Mutations in a minibinder directed at a TnsA endonuclease N-terminal domain

A tryptophan in a loop is the landmark of this site on the target, a TnsA endonuclease N-terminal domain-containing protein from Polyangiaceae. Beside it lie a leucine-rich helix and further loops. All structures and outcomes below are computed predictions, not laboratory measurements.

Target sequence: MTAERWWRDEETGDLEIDVSAVSEPWRFDDEEHGIKHWKKVDFVFHWPETKELWLVEIKDPDNPYVQGDPARSIEDFKQKKLIHESLAPKAKDTFLHLLLDDALPAGTSITYIVLFACDALPPAKRAKYYRTAADELRRALGLPGPRGRSWVKADLYIKDCLILSLHEWNQEFGDRVKARRLSTV

Starting binder, 70 residues: GKKEKKKKLKNYEIMIMYLAFKILRTEKRILKAVENGDKSKGKEWYKERREKIKDLKKEIREIIKKMNKV

Predicted structure:
């Protein structure tokens, strides 16, 4: 077992991801790429040995250290503005960057995973908001369903996308890529 | 204005994604030929597809230069 390596998306971030089991972790947001108007995800995690690559974005409206209005972030999420104006462009632009720079080996399976920590959402509707957002993100990325086949199969582009709470992230990935909130550790 | 600038950038994005999908389809054809061990696909077949990919990437980079001026 390797030593833990906890990465935050920014200095004041309250969410950390343990990248010790990631073969090639990459702080993509720190990179200068010289493309005006293009967005980028926080991290790219790559396992060349299994041809698996994750695009990772953290959105933390629950961050206790940031002086923001969480109601605006919540409203942007509910109105799908966060999806169309931030999350989807970040994935598409990062994918294009990887493709153009020959940083995307042929046959690599790409998944886009958004850690969205928003306990401020009404508990009774939280699961529905997350499912609705994930469906909208899929549509915004142009991902085909079983009968809505594109001319390019999803397994050559972005295979799938997920929007997960902290709890759901650890339920799904906690044995491999754990996340935690610092203010509650 | 701002609306005209946004529409122009969106049009460039559409063009880029169209070209990117052409790259992906060509890469898939190469990958499938290699996986199947298709001996009917000779050296020139692979060279042509790799050159097509290179040319498509060059087209995308030229569009990016135009986007950077907006």
């Amino acid at each position: 077992m390797t030593a833990e390596r906890w990465w935050r998306d920014e200095e004041t971030g309250d969410l950390e991801i343990d990248v010790s089991a990631v073969s090639e972790p990459w702080r993509f947001d720190d990179e200068e790429h010289g493309i005006k108007h293009w967005k980028k995800v926080d991290f790219v995690f790559h396992w060349p040995e299994t041809k698996e690559l994750w695009l990772v974005e953290i959105k933390d409206p629950d961050n206790p250290y940031v002086q923001g209005d969480p109601a605006r972030s919540i409203e942007d999420f509910k109105q799908k503005k966060l999806i169309h104006e931030s999350l989807a462009p970040k994935a598409k632009d990062t994918f294009l960057h990887l493709l153009l720079d020959d940083a995307l080996p042929a046959g690599t399976s790409i998944t886009y995973i958004v850690l969205f920590a928003c306990d401020a959402l009404p508990p009774a509707k939280r699961a529905k908001y997350y499912r609705t957002a994930a469906d909208e993100l899929r549509r915004a990325l142009g991902l085909p369903g079983p009968r809505g086949r594109s001319w390019v199969k999803a397994d050559l582009y972005i295979k799938d996308c997920l929007i997960l709470s902290l709890h759901e992230w650890n339920q799904e990935f906690g044995d491999r890529v754990k996340a935690r909130r610092l203010s509650t550790v | 204005g701002k609306k005209e600038k946004k529409k122009k950038l969106k049009n460039y994005e559409i063009m880029i994604m169209y070209l990117a999908f052409k790259i992906l389809r060509t890469e898939k054809r190469i990958l499938k030929a290699v996986e199947n061990g298709d001996k009917s696909k000779g050296k020139e077949w692979y060279k042509e597809r790799r050159e097509k990919i290179k040319d498509l990437k060059k087209e995308i980079r030229e569009i990016i230069k135009k986007m950077n001026k907006v």

The binder presents two helices. From the first, I16, M17, F21, I23 and L24 cover a hydrophobic surface formed by target F95, L96, L99, V152, L156 and Y157. From the second, I60 meets target L100 and I64 meets target I35 and the tryptophan, W38. Each step mutates the binder and is compared with the parent, the best design so far.

Step 1. Predicted binding after L9F/I23A/N68S is reduced. The binder adopts a different pose, in which A23 lies against target W38, whereas I23 lay against target L99. At the end of the second helix, N68 hydrogen-bonds to the backbone of target K36, but S68 finds no lasting partner, and neither residue at position 9 has one. Shortening two contacting side chains plausibly loosens the original fit. The parent stays.

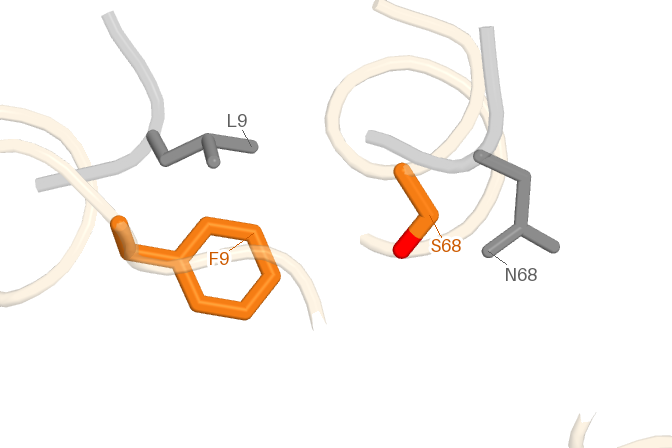
N68S and L9F, with the old binder laid onto the new pose and no target residue near enough to draw; close-ups show old side chains in gray, new ones in orange and target residues in blue. These views use one predicted model apiece and draw its polar contacts as dashes; some don't hold up in repeat predictions, and the text doesn't count them.

Step 2. The L9T/K57H mutant is predicted to be strongly affinity-reducing. In the second helix, K57 forms a salt bridge with target D102 and a hydrogen bond to the backbone of target L99. H57, shorter and mostly uncharged, keeps only the contact with target L100. Position 9 remains out of steady contact, so the lost polar bonds are the likelier cause, and a new contact between binder M67 and target W38 does not compensate.

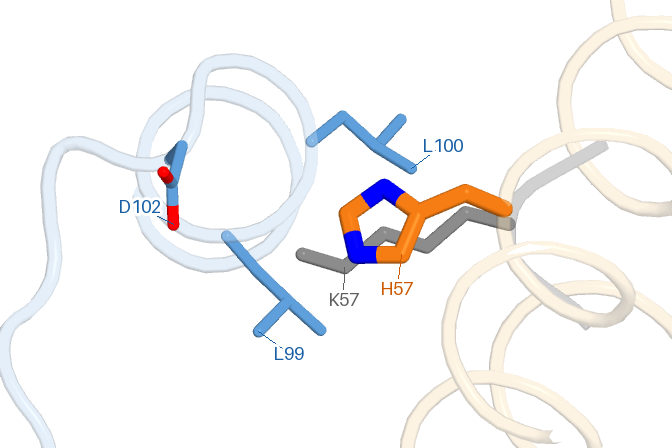
K57H with target L99, L100 and D102.

Step 3. For K28R/I64V, the computed verdict is a gain. K28, in the first helix, rests against target L156 but lies near the like charge of target K153. R28 instead hydrogen-bonds to the K153 backbone, which may turn an unfavorable approach into a useful one. The smaller V64 still meets target I35 and W38, while binder I16 gains contact with target W38 and binder M67 forms a backbone hydrogen bond with target H37. The two effects cannot be separated, and both mutations are carried forward.

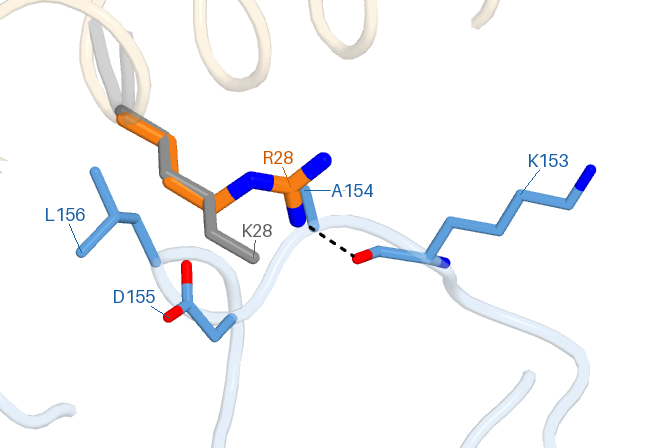
K28R with target K153, A154, D155 and L156.

Step 4. Given E27A/N68H, the binder is expected to bind much less readily. H68 preserves the hydrogen bonds of N68 to the target G34 and K36 backbone and adds contact with target I35 and K36. Position 27 is marginal before and after. These local changes do not explain the result, but elsewhere binder I16 leaves target W38, and binder K57 and M67 lose their hydrogen bonds to target L99 and H37, suggesting a subtly altered seating. The parent is retained.

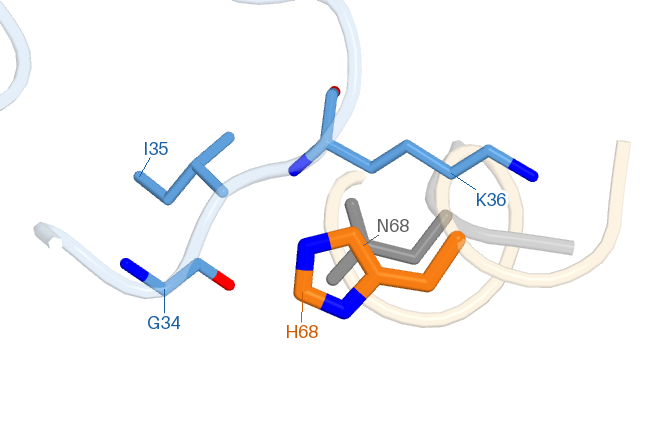
N68H with target G34, I35 and K36.

Step 5. With E13D/K32D/N68Q introduced, predicted affinity rises. In the first helix, E13 has no steady partner, whereas the shorter D13 forms a salt bridge with target K92, despite the nearby negative charge of target D93. Q68 gives up the hydrogen bond to target G34, keeps the one to K36, and lays its longer side chain along I35 and K36. Binder M67 also settles against target W38, while position 32 stays clear of the interface. The salt bridge and the added packing may both contribute, and this triple mutant becomes the parent.

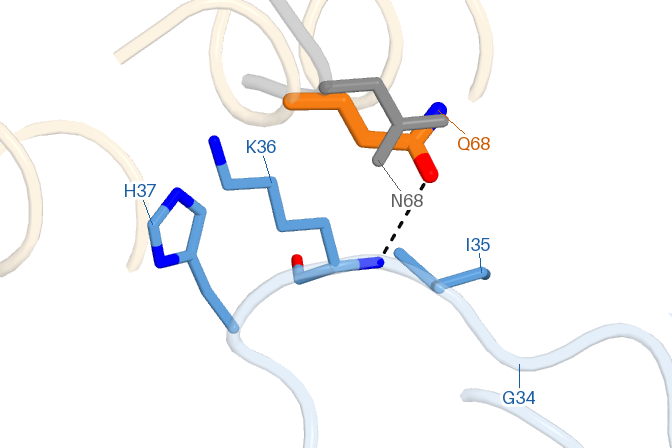
N68Q with target G34, I35, K36 and H37.

Step 6. Following I60V/R61S/M67P, modelled binding is far weaker, and no reliable complex emerges. In the parent, I60 contacts target L100, R61 hydrogen-bonds to the L100 backbone, and M67 lies against target W38. Valine and serine have less reach, and proline lacks the amide hydrogen a helix needs, so the second helix probably loses several supports together.

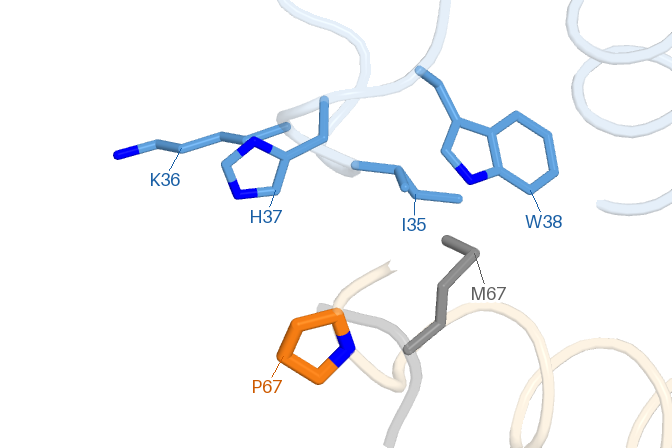
M67P with target I35, K36, H37 and W38.

Step 7. Predicted binding after D13Y/L31F/K57L is sharply reduced. Y13 hydrogen-bonds to target D93 and touches L96 but gives up the salt bridge to K92. L57 only grazes target L99 and L100, without the polar bonds of lysine. F31 loses the contact of L31 with target A106, and binder M17 leaves target Y157. The new tyrosine contacts seem a poor exchange for these losses.

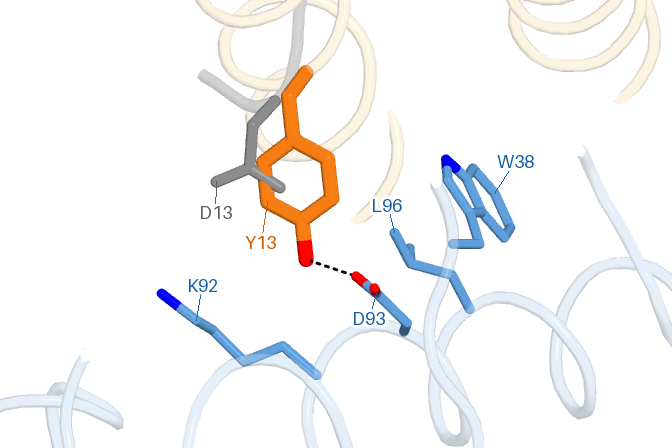
D13Y with target W38, K92, D93 and L96.

Step 8. The R28E/R61H mutant is classed as strongly affinity-reducing in the prediction, with no dependable pose. In the current parent, R28 forms a salt bridge with target D155 and rests against L156. Glutamate would put a negative charge beside that aspartate, and histidine may be too short to replace the hydrogen bond from R61 to the target L100 backbone.

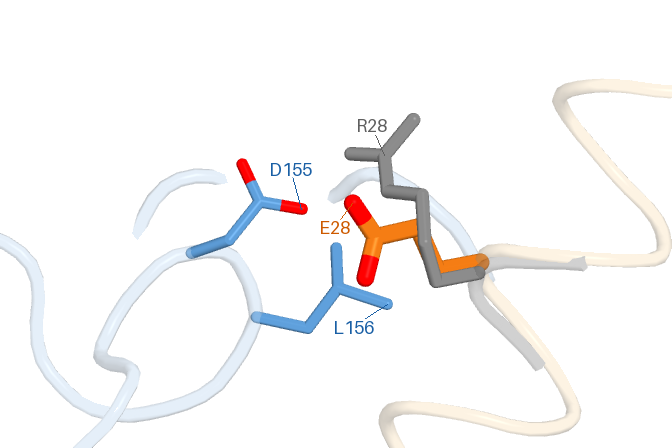
R28E with target D155 and L156, the variant laid onto the parent's pose.

Step 9. For L9Q/K57D/V64Y, the computed verdict is a large loss, and the binder cannot be placed with confidence. D57 would face target D102 with a like charge, Y64 may crowd the space V64 fills beside target I35 and W38, and Q9 replaces a leucine that by now contacts target H37. Any of these could contribute, and the parent stands.

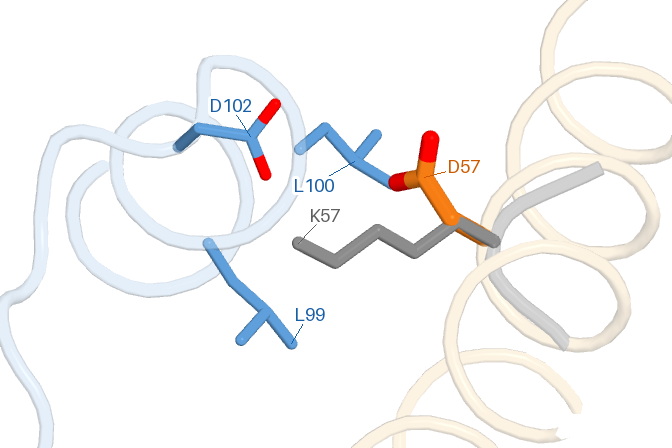
K57D with target L99, L100 and D102, the variant laid onto the parent's pose.

Step 10. Given R28M/V70I, the binder is expected to bind less readily. M28 keeps the contact with target L156 but cannot form the salt bridge with D155. The terminal residue only brushes target K36 and H37, whether valine or isoleucine. Binder D13 is no longer close to target D93, yet the design still declines, which suggests that the arginine's polar head matters as well as its aliphatic stem.

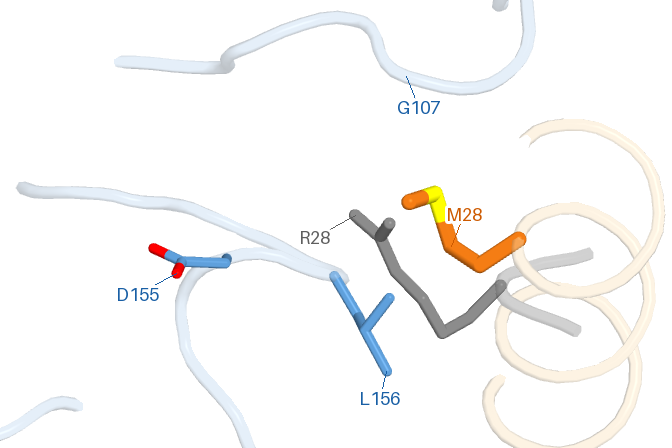
R28M with target G107, D155 and L156.

Step 11. With N11Y/K43P introduced, predicted affinity holds about steady. Neither position 11 in the first helix nor position 43 in the second has a persistent target contact, before or after. Distance from the interface probably explains why even a proline is tolerated here. The mutations are not carried forward.

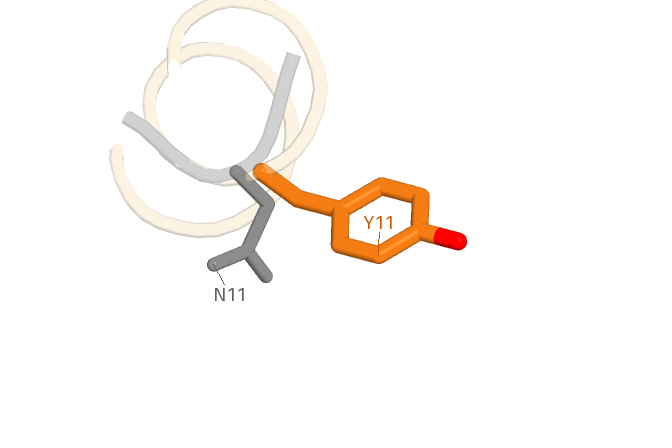
N11Y, with no target residue near enough to draw.

Step 12. Following E27K/M67Y, modelled binding is much weaker. K27, like E27, only skims target L99 and L156. Y67 keeps the methionine's contact with target W38 and adds H37, but binder D13 loses its salt bridge to target K92 and binder K57 its hydrogen bond to target L99. The rigid ring or the charge reversal may shift the binder enough to break these distant bonds.

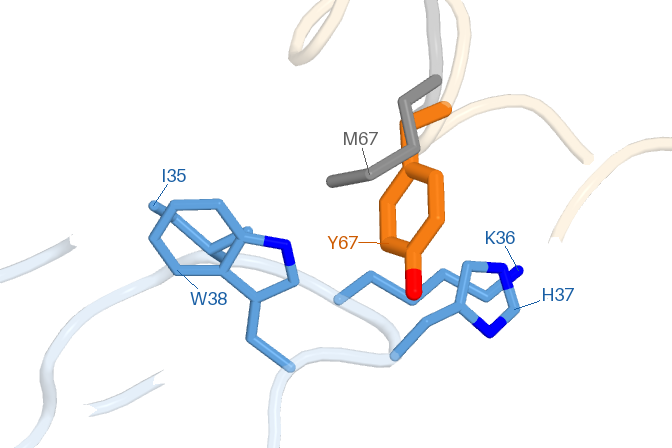
M67Y with target I35, K36, H37 and W38.

Step 13. Predicted binding after F21D/K57F is greatly reduced. F21 lies against target V152 and Y157, whereas D21, a small charged residue poorly suited to that hydrophobic patch, touches target W151 instead. Binder M17 also reaches W151, and binder I23 leaves target L99. F57 still contacts target L99 and L100 but makes neither polar bond, so both helices appear to lose an anchor.

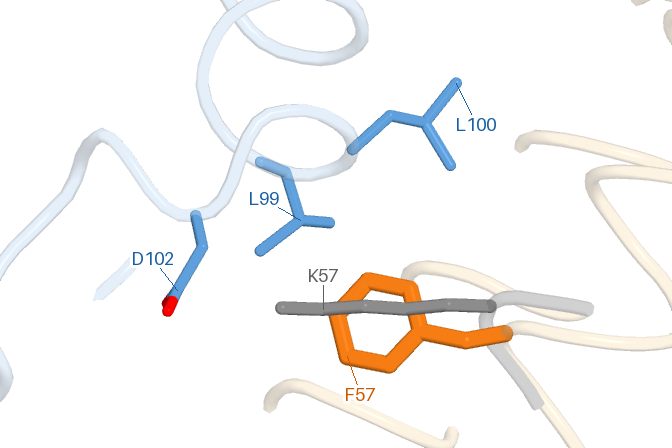
K57F with target L99, L100 and D102.

Step 14. The R28L/I60V/R61P mutant is predicted to be strongly affinity-reducing and yields no credible pose. Leucine cannot pair with target D155, and valine offers less surface to target L100. Proline removes the side chain that hydrogen-bonds to the L100 backbone and probably distorts the second helix within its binding face.

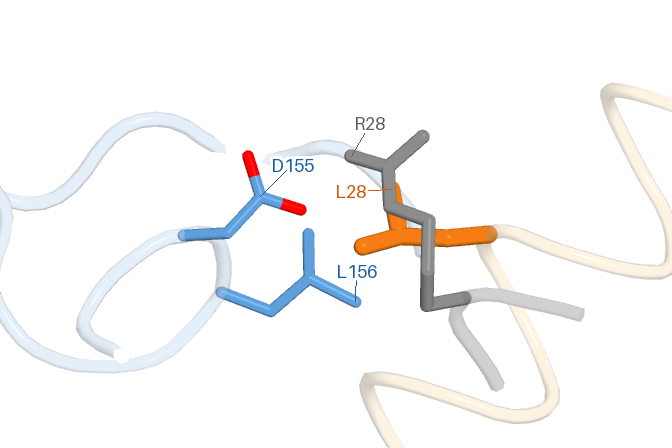
R28L with target D155 and L156, the variant laid onto the parent's pose.

Step 15. For K6V/I16L/F21Y, the computed verdict is a loss. Position 6 stays out of steady contact, and L16 retains target L96 and adds W38. Y21 keeps target V152 but trades Y157 for L156, while binder M17 gains target W151. Binder M67 and Q68 lose target W38 and I35, respectively. Even conservative changes in the first helix may therefore unseat the end of the second.

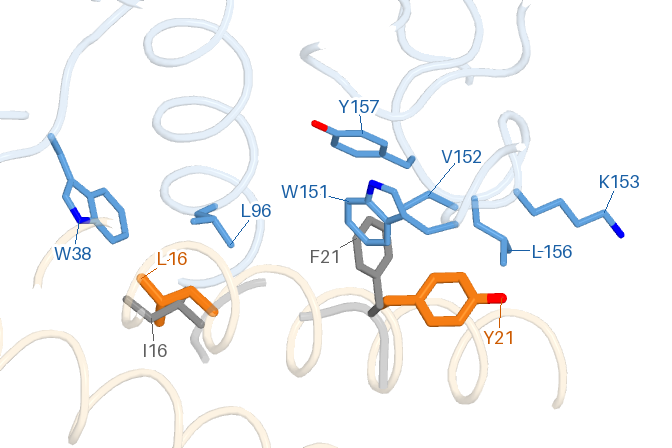
F21Y and I16L with target W38, L96, W151, V152, K153, L156 and Y157.

Step 16. Given L9Y/R28W, the binder is expected to bind far less readily. Neither aromatic residue finds a stable partner, so the contact of L9 with target H37 and those of R28 with target D155 and L156 disappear. Binder M67 and Q68 again lose target W38 and I35. Extra bulk appears to be no substitute for fit and charge.

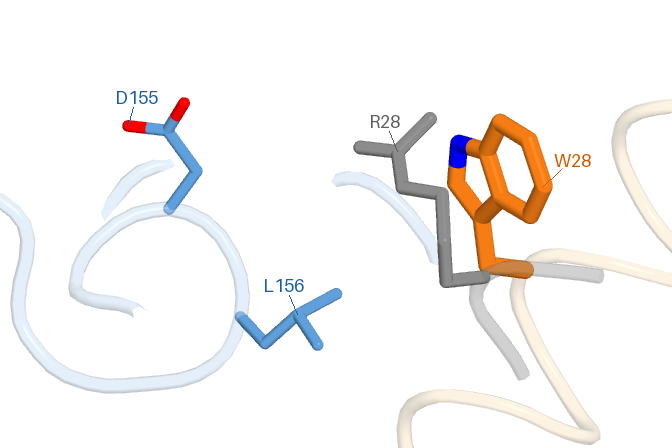
R28W with target D155 and L156.

Step 17. With R28H/V64M introduced, predicted affinity falls steeply. H28 touches target L156 but makes no salt bridge to D155. M64 keeps target I35 and W38 and extends to L100, while binder M67 loses W38, perhaps displaced by its longer neighbor. The parent is retained.

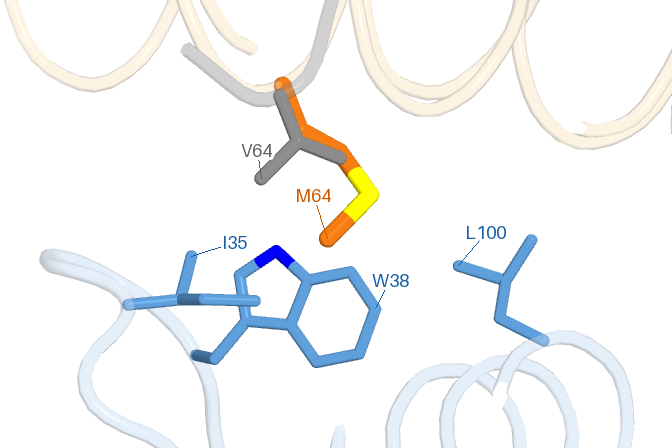
V64M with target I35, W38 and L100.

The best design overall is that of step 5, carrying E13D/K28R/K32D/I64V/N68Q. Its interface is modelled with confidence, and it is predicted to bind far better than the starting binder.

Final binder: GKKEKKKKLKNYDIMIMYLAFKILRTERRILDAVENGDKSKGKEWYKERREKIKDLKKEIREIVKKMQKV

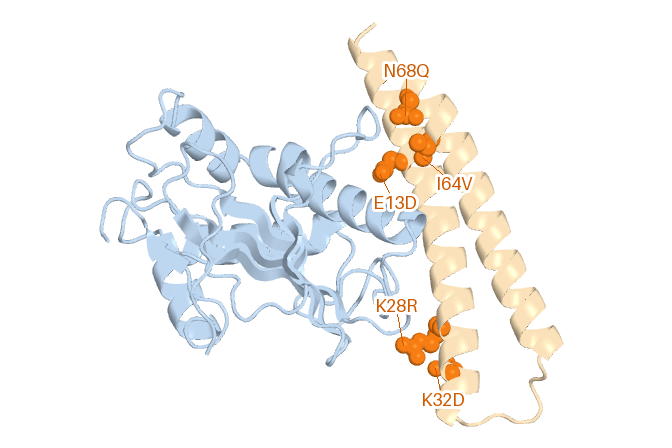
The final complex, with the target in pale blue, the binder in pale orange and side chains that differ from the start as orange spheres.

The predictions favor a hydrophobic center bordered by specific polar bonds. Binder I16, M17, F21, I23 and L24 cover the surface running from target L96 and L99 to L156 and Y157, and I60 meets target L100. The target loop around W38 is served by a compact aliphatic residue at binder position 64, a flexible methionine at 67 and a glutamine at 68 that both packs and hydrogen-bonds.

At the border, the predictions favor binder R28 opposite target D155, binder K57 opposite target D102 and binder D13 opposite target K92. Binder K57 and R61 also reach the backbone of target L99 and L100. Since mutations always come in combination, these preferences are inferences, best supported at positions 28 and 57, where every variant that gives up the positive charge fares worse. The changes to avoid are neutral or acidic residues at those two positions, proline within the binding face, a charge in place of F21, and bulkier side chains at 64 or 67, which can add a local contact while others are lost.